# Tuning a helical minibinder against a peroxiredoxin

The binder covered a largely helical surface of a glutathione-dependent peroxiredoxin from Rhodobacterales. Two target helices rich in alanine formed the floor of this site, with loops and charged side chains around its rim.

Target sequence: MTISVGDRLPQATFLTLGPDGPEEVTAERFFGAGRAVLIGMPGAFTGTCSSAHLPSVVAAMEQIRARGVDRVAVVTVNDPFVLDAWSRAHGAAEAGVTMLADADAAFTRAMGLVFSAPQRGLIDRSVRYAAIIDDGVVTELDVEQGRGTCDMTGGAAILAKL

Starting sequence of the 83-residue binder: MSEEEKKRLLNSVVNQALLIYLKAKMSSKKEENIKILKELEKKVKDHKEELSKYFDEESEKYKNAIKTFEELIEQLKEIIKEQ

Backbone model:
């Protein structure tokens, strides 16, 4: 089953790094009330994610907030330590982008948005997608159809939805 | 051009502008940021011309892209002013 506009987000527990170490954050807690942006990516430190996708979201954050959205999350199938280091390397934490680790891919599988490319060392990773979530419900969604591009899922696509 | 191709074009040119703007956010050098501003202004001019071939200038998609370009230019000018 693949997530569609109108669906409620599946229940999930993500990991983040808080001031006292790793913390759990549920999908209901982060996305359950109000408007948020949810972005899925194949993984921290990978090519297009690092050269274009995350940077375009970071570059758009001032305008995203000006359009009334403060909660912007990137989800990857990584541990929270790698994800935090990647966030800092790209200024994402400073820009206010929240990194949510789907470390066991449970959320990504429940979304129906998992892929694997073992020859590249990518197992049970997220395809690229960008969504608007209103009160826990997907109200906008684009899923990237090919690799190496984020035209439908990057900062510009997010701004076009807001 | 199909509607999906138009959407990809619009997002592609806006993402290009976003990435130029990000170079300025990552730089502390005023003279470098002045050059980046000129690059951004030229790219925005070229993108507006290209978009006008495929979008009605009264369409919400076109107007939203123009708003984004103008906001990026204004934000970059403010960075330079603070340096």
């Amino acid at each position: 089953m693949t997530i569609s506009v109108g669906d409620r987000l599946p229940q999930a527990t993500f990991l983040t790094l808080g001031p006292d170490g790793p913390e759990e954050v549920t999908a209901e807690r982060f996305f359950g009330a109000g408007r948020a942006v949810l972005i899925g990516m194949p993984g921290a430190f990978t090519g297009t994610c690092s050269s274009a996708h995350l940077p375009s979201v970071v570059a758009a954050m001032e305008q995203i907030r000006a359009r009334g959205v403060d909660r912007v999350a990137v989800v990857t199938v990584n541990d929270p330590f790698v994800l935090d280091a990647w966030s800092r390397a790209h200024g994402a934490a400073e820009a206010g982008v929240t990194m949510l680790a789907d470390a066991d891919a449970a959320f990504t599988r429940a979304m129906g948005l998992v892929f694997s490319a073992p020859q590249r060392g990518l197992i049970d990773r997220s395809v690229r997608y960008a969504a608007i979530i209103d009160d826990g419900v997907v109200t906008e969604l684009d899923v990237e159809q090919g690799r190496g591009t984020c035209d439908m899922t990057g900062g510009a696509a997010i701004l076009a939805k807001l | 051009m199909s509607e999906e191709e138009k959407k990809r074009l619009l997002n592609s040119v806006v993402n290009q502008a976003l990435l130029i703007y990000l170079k300025a956010k990552m730089s502390s050098k005023k003279e470098e940021n002045i050059k980046i501003l000129k690059e951004l202004e030229k790219k925005v001019k070229d993108h507006k011309e290209e978009l006008s071939k495929y979008f009605d200038e009264e369409s919400e998609k076109y107007k939203n892209a123009i708003k984004t370009f103008e906001e990026l230019i204004e934000q970059l000018k403010e960075i330079i002013k603070e340096q």

All structures and binding outcomes here were predicted, with no experimental measurements behind them. Each variant was built on the best design so far, the incumbent, and compared with it. Mutations always refer to the binder, which met the target through helices 1 and 3.

## Contacts from both helices

The first variant was p.Asn15Leu/p.Asn64His/p.Glu71Asp. On helix 1, Asn15 had hydrogen-bonded to the backbone of target Ala156. On helix 3, Asn64 had bonded to target Arg67 and the Leu159 backbone, while Glu71 lay against target Gln63 and formed a salt bridge with Arg67. The mutations made predicted binding much weaker. No reliable complex emerged. Leucine's side chain cannot hydrogen-bond and aspartate has less reach than glutamate, but the effects could not be separated.

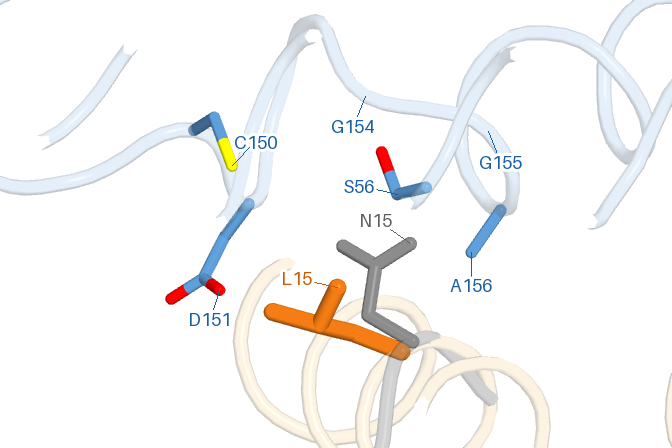
The p.Asn15Leu site near target Asp151, Gly155 and Ala156, overlaid on the earlier pose, with the old side chain gray, the new one orange and target residues blue. Here and below, any dashes link polar atoms that lie close in one sampled model; the text goes by what most predictions agree on, which may be fewer bonds.

In p.Asn11Ile/p.Leu22Met/p.Leu72Tyr, the original Asn11 had bonded to the backbone of target Asp151 and touched Ala156 and Ala157. Leu22 had rested on target Pro55 and Ala59, and Leu72 had grazed target Gln63. This variant performed far worse than the incumbent in the predictions. Its placement was uncertain, leaving no contacts to show which mutation mattered.

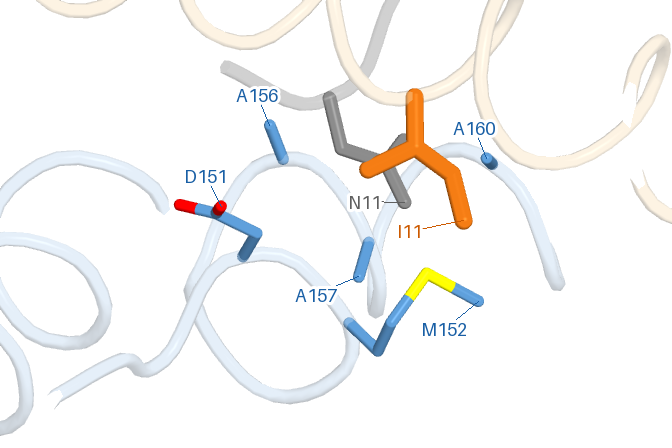
The p.Asn11Ile site with target Asp151, Met152, Ala156 and Ala157.

The mutation p.Thr68Val altered a helix 3 residue that had hydrogen-bonded to target Arg67 and, through a backbone interaction, to Gln63. The complex was predicted to form more readily, and this variant became the incumbent. Val68 kept the backbone bond and settled against target Leu159, although binder Asn64 lost its bond to Arg67. Valine has threonine's shape with a methyl in place of the hydroxyl, which probably suited the neighboring leucine better.

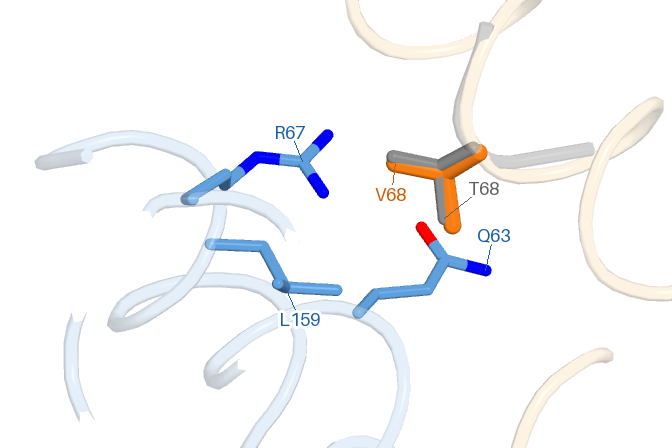
The p.Thr68Val site with target Gln63, Arg67 and Leu159.

## Along helix 1 and its flanks

Binder Ser12, replaced in p.Ser12Lys, had only brushed target Asp151. Following the mutation, the binder was predicted to bind about as strongly as before, and the incumbent stayed. Lysine lay against Asp151 without forming a salt bridge, while binder Glu71 lost its bridge to target Arg67. Nearby opposite charges evidently did not guarantee a gain.

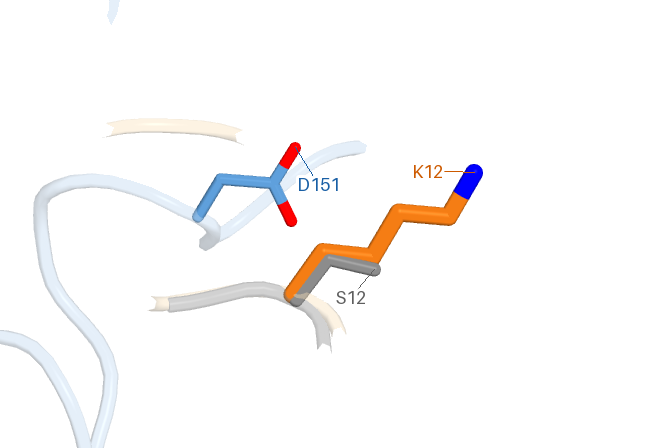
The p.Ser12Lys site with target Asp151.

Next came p.Lys7Phe/p.Leu19Lys/p.Leu72Met. Lys7 had paired with target Asp142 and touched Met152, Leu19 had covered target Pro55 and Ser56, and Leu72 had lain just within reach of target Gln63. The computed verdict was reduced binding. Phe7 contacted target Met152 and Ala160, but Lys19 only skimmed target Ser51, and Met72 remained marginal. Losing the salt bridge or the nonpolar cover over Pro55 could have outweighed the new packing.

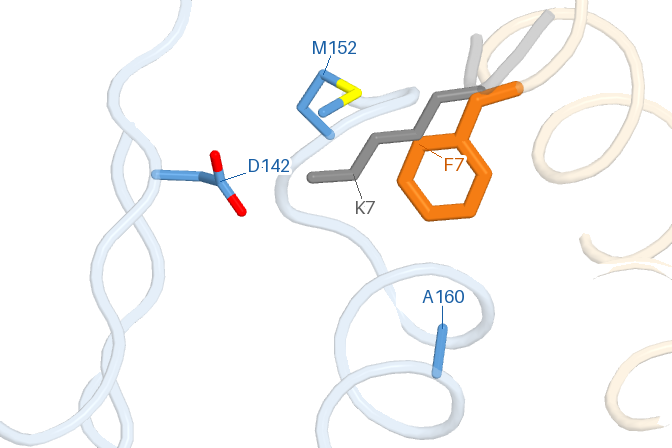
The p.Lys7Phe site with target Asp142, Met152 and Ala160.

The variant p.Leu18Asn/p.Leu19Thr/p.Leu22Asp replaced a cluster of leucines. Leu18 had lain across target Ala59, Ala60, Gly155 and Ala156, while Leu19 and Leu22 flanked target Pro55. These mutations made modelled binding much weaker. The binder adopted a different pose, with Asn18 and Thr19 just reaching target Arg71 and Asp70, respectively, and Asp22 finding no stable partner. Polar side chains probably could not repay the cost of shedding water against the original, largely nonpolar floor.

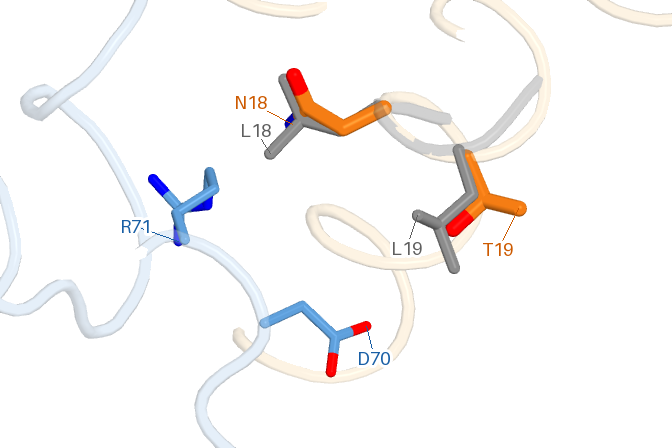
The p.Leu18Asn/p.Leu19Thr sites, with old and new binders superimposed, beside target Asp70 and Arg71.

The single mutation p.Leu18Gln changed just the leucine that spanned the two target helices. The variant was predicted to perform far worse than the incumbent. Gln18 gained a hydrogen bond to the backbone of target Ala156 but gave up the leucine's packing. That bond apparently could not replace hydrophobic contact at the center of the site.

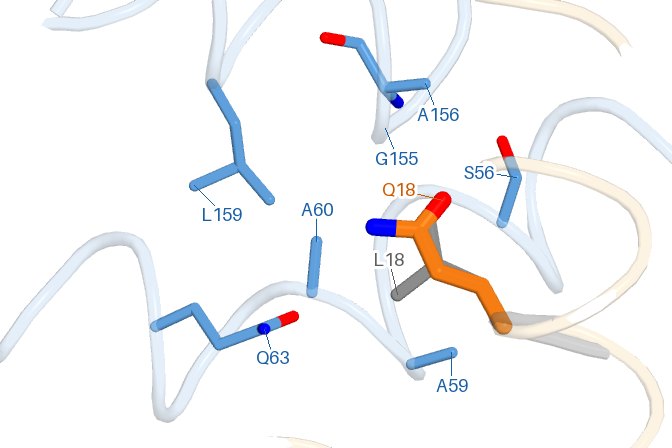
The p.Leu18Gln site with target Ala59, Ala60, Gly155 and Ala156.

In p.Arg8Lys/p.Leu19Ile/p.Leu72Tyr, the outgoing Arg8 had formed a salt bridge with target Glu144 and lain along Asp151 and Met152. Leu19 had contacted target Pro55 and Ser56, and Leu72 had scarcely met Gln63. The complex was expected to form much less readily. No dependable pose was found, although the first two substitutions were conservative. Tyr72 had now appeared in two poorly rated variants, which made it suspect without establishing blame.

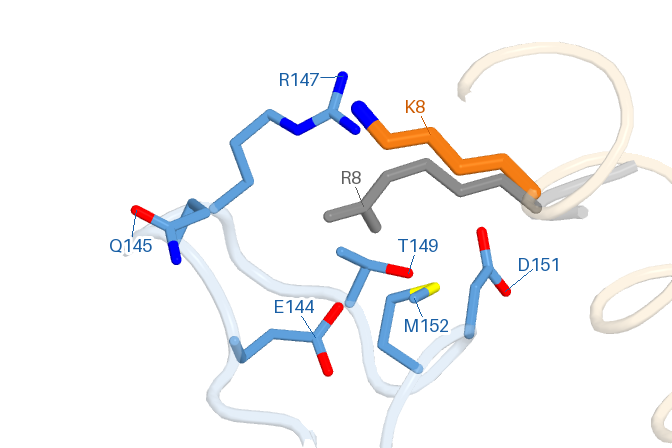
The p.Arg8Lys site, overlaid on the earlier pose, with target Glu144, Asp151 and Met152.

The mutation p.Val14Met lengthened a side chain that had rested on target Ala156. Afterward, the binder was predicted to bind much more weakly. Met14 still touched Ala156, and binder Arg8 lost contact with target Asp151. These small changes did not explain so large a drop.

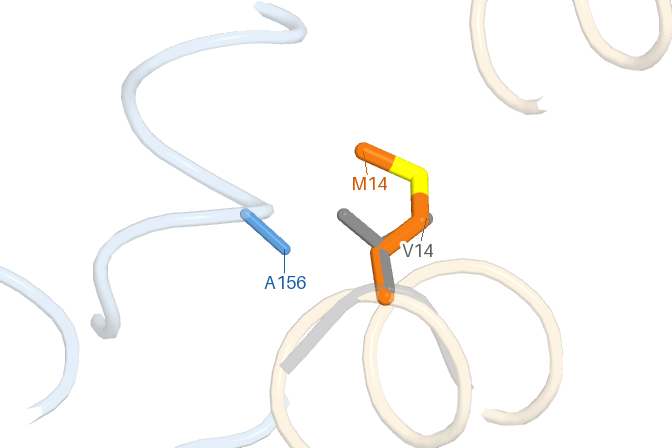
The p.Val14Met site with target Ala156.

With p.Val14Tyr, the same valine beside target Ala156 gave way to an aromatic ring. The predicted verdict was greatly reduced binding. The complex could not be placed with confidence. Together, the methionine and tyrosine results suggested that position 14 had little room for anything larger than valine.

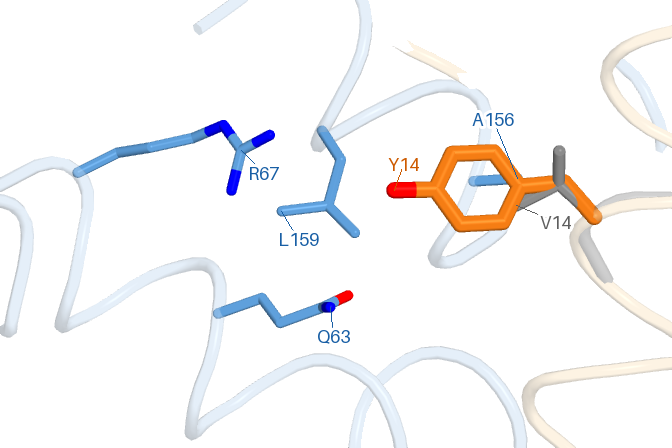
The p.Val14Tyr site with target Gln63, Arg67, Ala156 and Leu159.

## Around the rim

The mutation p.Glu71Arg reversed the charge of the helix 3 residue that had touched target Gln63 and paired with target Arg67. It made predicted binding much weaker. The binder moved to another pose, where its new arginine formed a salt bridge with target Glu24. Since the original bridge had disappeared harmlessly in p.Ser12Lys, repulsion from target Arg67 seemed a likelier cause than the missing bridge alone.

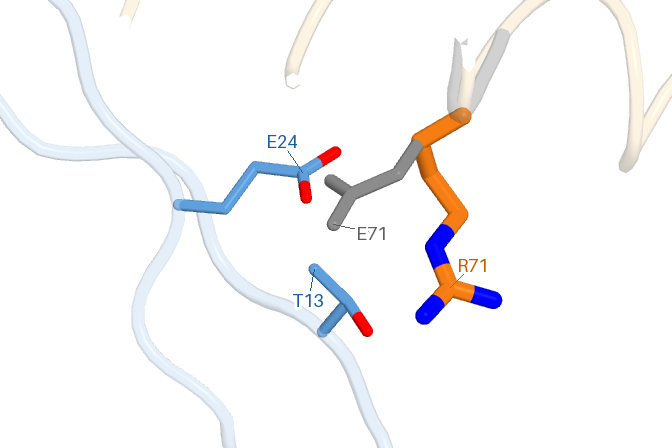
The p.Glu71Arg site, with old and new binders superimposed, beside target Thr13 and Glu24.

In p.Leu19Val, the side chain covering target Pro55 and Ser56 was shortened. The variant performed on par with the incumbent in the predictions and was not retained. Val19 made only glancing contacts, and binder Lys7 lost its bridge to target Asp142. However, binder Leu18 reached target Ser56, and binder Asn15 gained a bond to the backbone of target Gly155. Such adjustments may have offset the losses.

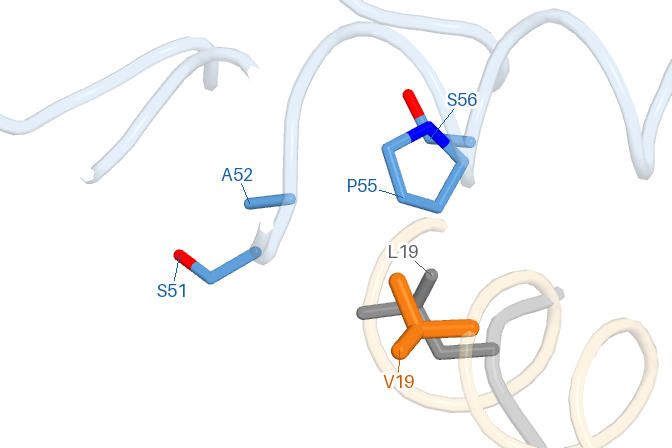
The p.Leu19Val site with target Ser51, Ala52, Pro55 and Ser56.

The mutation p.Asn11Tyr removed the amide that had bonded to the backbone of target Asp151 and nestled against Ala156 and Ala157. The complex was predicted to form about as readily, so the incumbent stood. Tyr11 lost the bond but extended its packing to target Met152 and Ala160, while binder Arg8 and Leu18 shed some contact. Broader packing apparently compensated, suggesting that this hydrogen bond was replaceable.

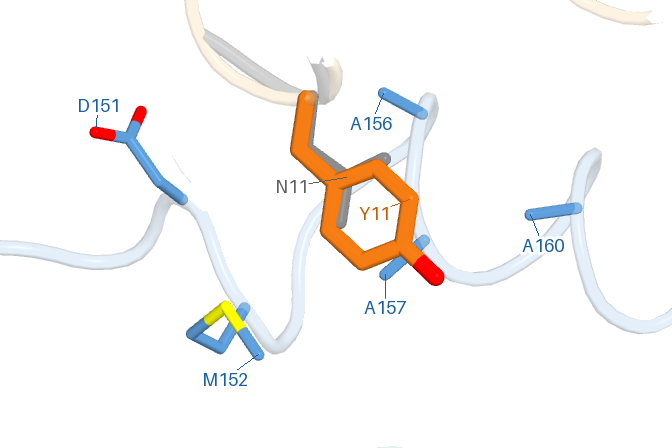
The p.Asn11Tyr site with target Asp151, Met152, Ala156, Ala157 and Ala160.

The variant p.Gln16Glu/p.Leu22His/p.Asn64Phe changed Leu22, which had sat on target Pro55 and Ala59, along with Gln16 and Asn64, neither of which had a lasting target contact in the incumbent. Following these mutations, the binder was predicted to bind more strongly, and all were carried forward. His22 lay against target Pro55, Val58 and His90 and hydrogen-bonded to the His90 backbone. Phe64 covered target Leu159 and Ala160, while Glu16 remained unengaged. The gain came despite losing the salt bridges of binder Lys7 and Glu71. The rings plausibly helped by extending the interface on opposite sides, though neither was tested alone.

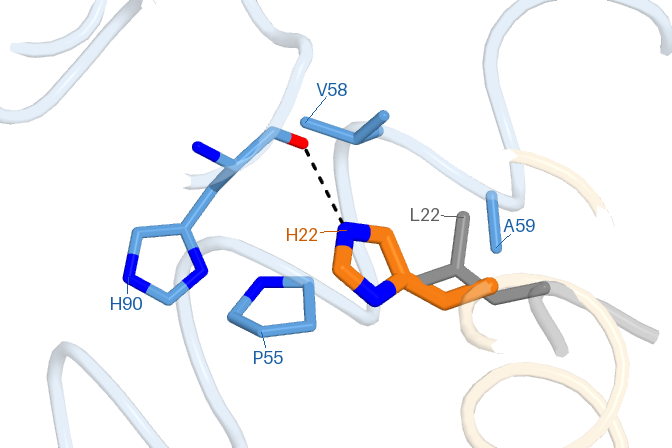
The p.Leu22His site with target Pro55, Val58, Ala59 and His90.

Binder Tyr21, replaced in p.Tyr21Asp, had packed against target Ala59 and Glu62 and hydrogen-bonded to the latter. The computed verdict was reduced binding. Asp21 hardly reached Ala59, binder Lys25 lost its salt bridge to Glu62, and binder Val68 lost its backbone bond to target Gln63. Removing the ring and placing a negative charge near Glu62 probably both contributed.

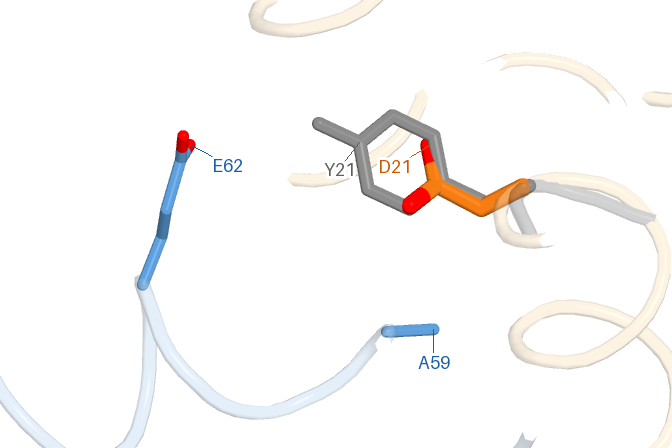
The p.Tyr21Asp site with target Ala59 and Glu62.

In p.Arg8Leu/p.Lys25His/p.Leu72Phe, Arg8 and Lys25 had formed salt bridges with target Glu144 and Glu62, respectively, and Leu72 had brushed target Ala59 and Gln63. The mutations made predicted binding much weaker. Leu8 and His25 kept only faint contacts, while Phe72 pressed against Gln63. Losing both bridges was a plausible cause, although a bulky residue at position 72 was again involved.

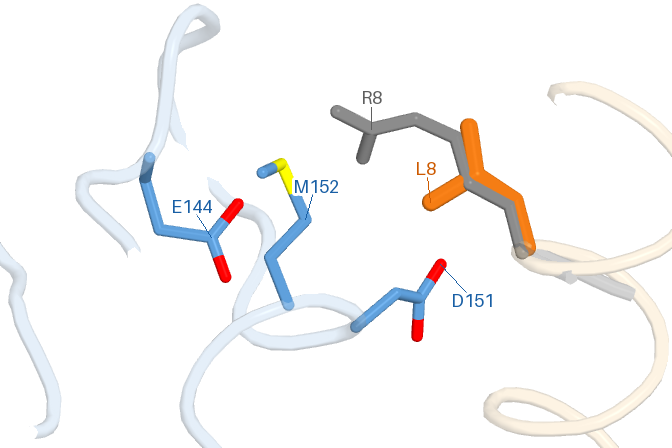
The p.Arg8Leu site with target Glu144, Asp151 and Met152.

## The interface as a whole

The best design carried p.Gln16Glu/p.Leu22His/p.Asn64Phe/p.Thr68Val. It was predicted to bind far better than the starting design, with a confidently modelled interface.

Final sequence: MSEEEKKRLLNSVVNEALLIYHKAKMSSKKEENIKILKELEKKVKDHKEELSKYFDEESEKYKFAIKVFEELIEQLKEIIKEQ

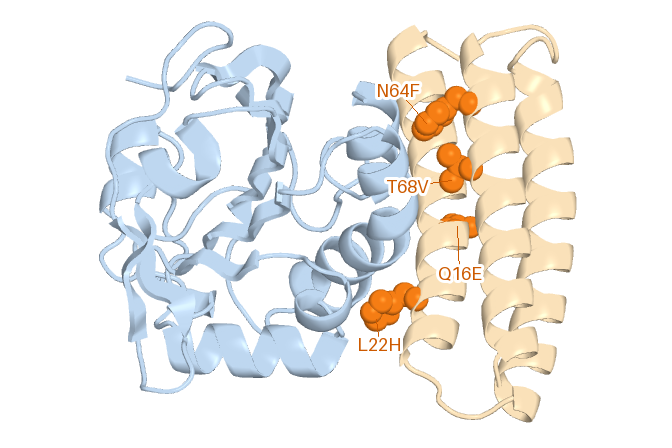
The final complex, with the target pale blue, the binder pale orange and side chains that differ from the start shown as orange spheres.

The predictions favored a closely fitted hydrophobic center: binder Leu18 across the target's alanine-rich floor, a compact Val14 beside target Ala156, and leucine or valine at position 19 near target Pro55. Binder Val68 suited target Leu159. Phe64 on the same patch and His22 beside target His90 were favored as part of a combined change. Binder Asn15 bonded to the target backbone, and position 11 accepted either asparagine or tyrosine.

At the rim, the preferred design paired binder Arg8 with target Glu144, and binder Tyr21 and Lys25 with target Glu62. The predictions argued against polar residues at binder position 18, larger ones at 14, a negative charge at 21 and a positive charge at 71. Aromatic residues at 72 remained doubtful, having appeared only alongside other mutations.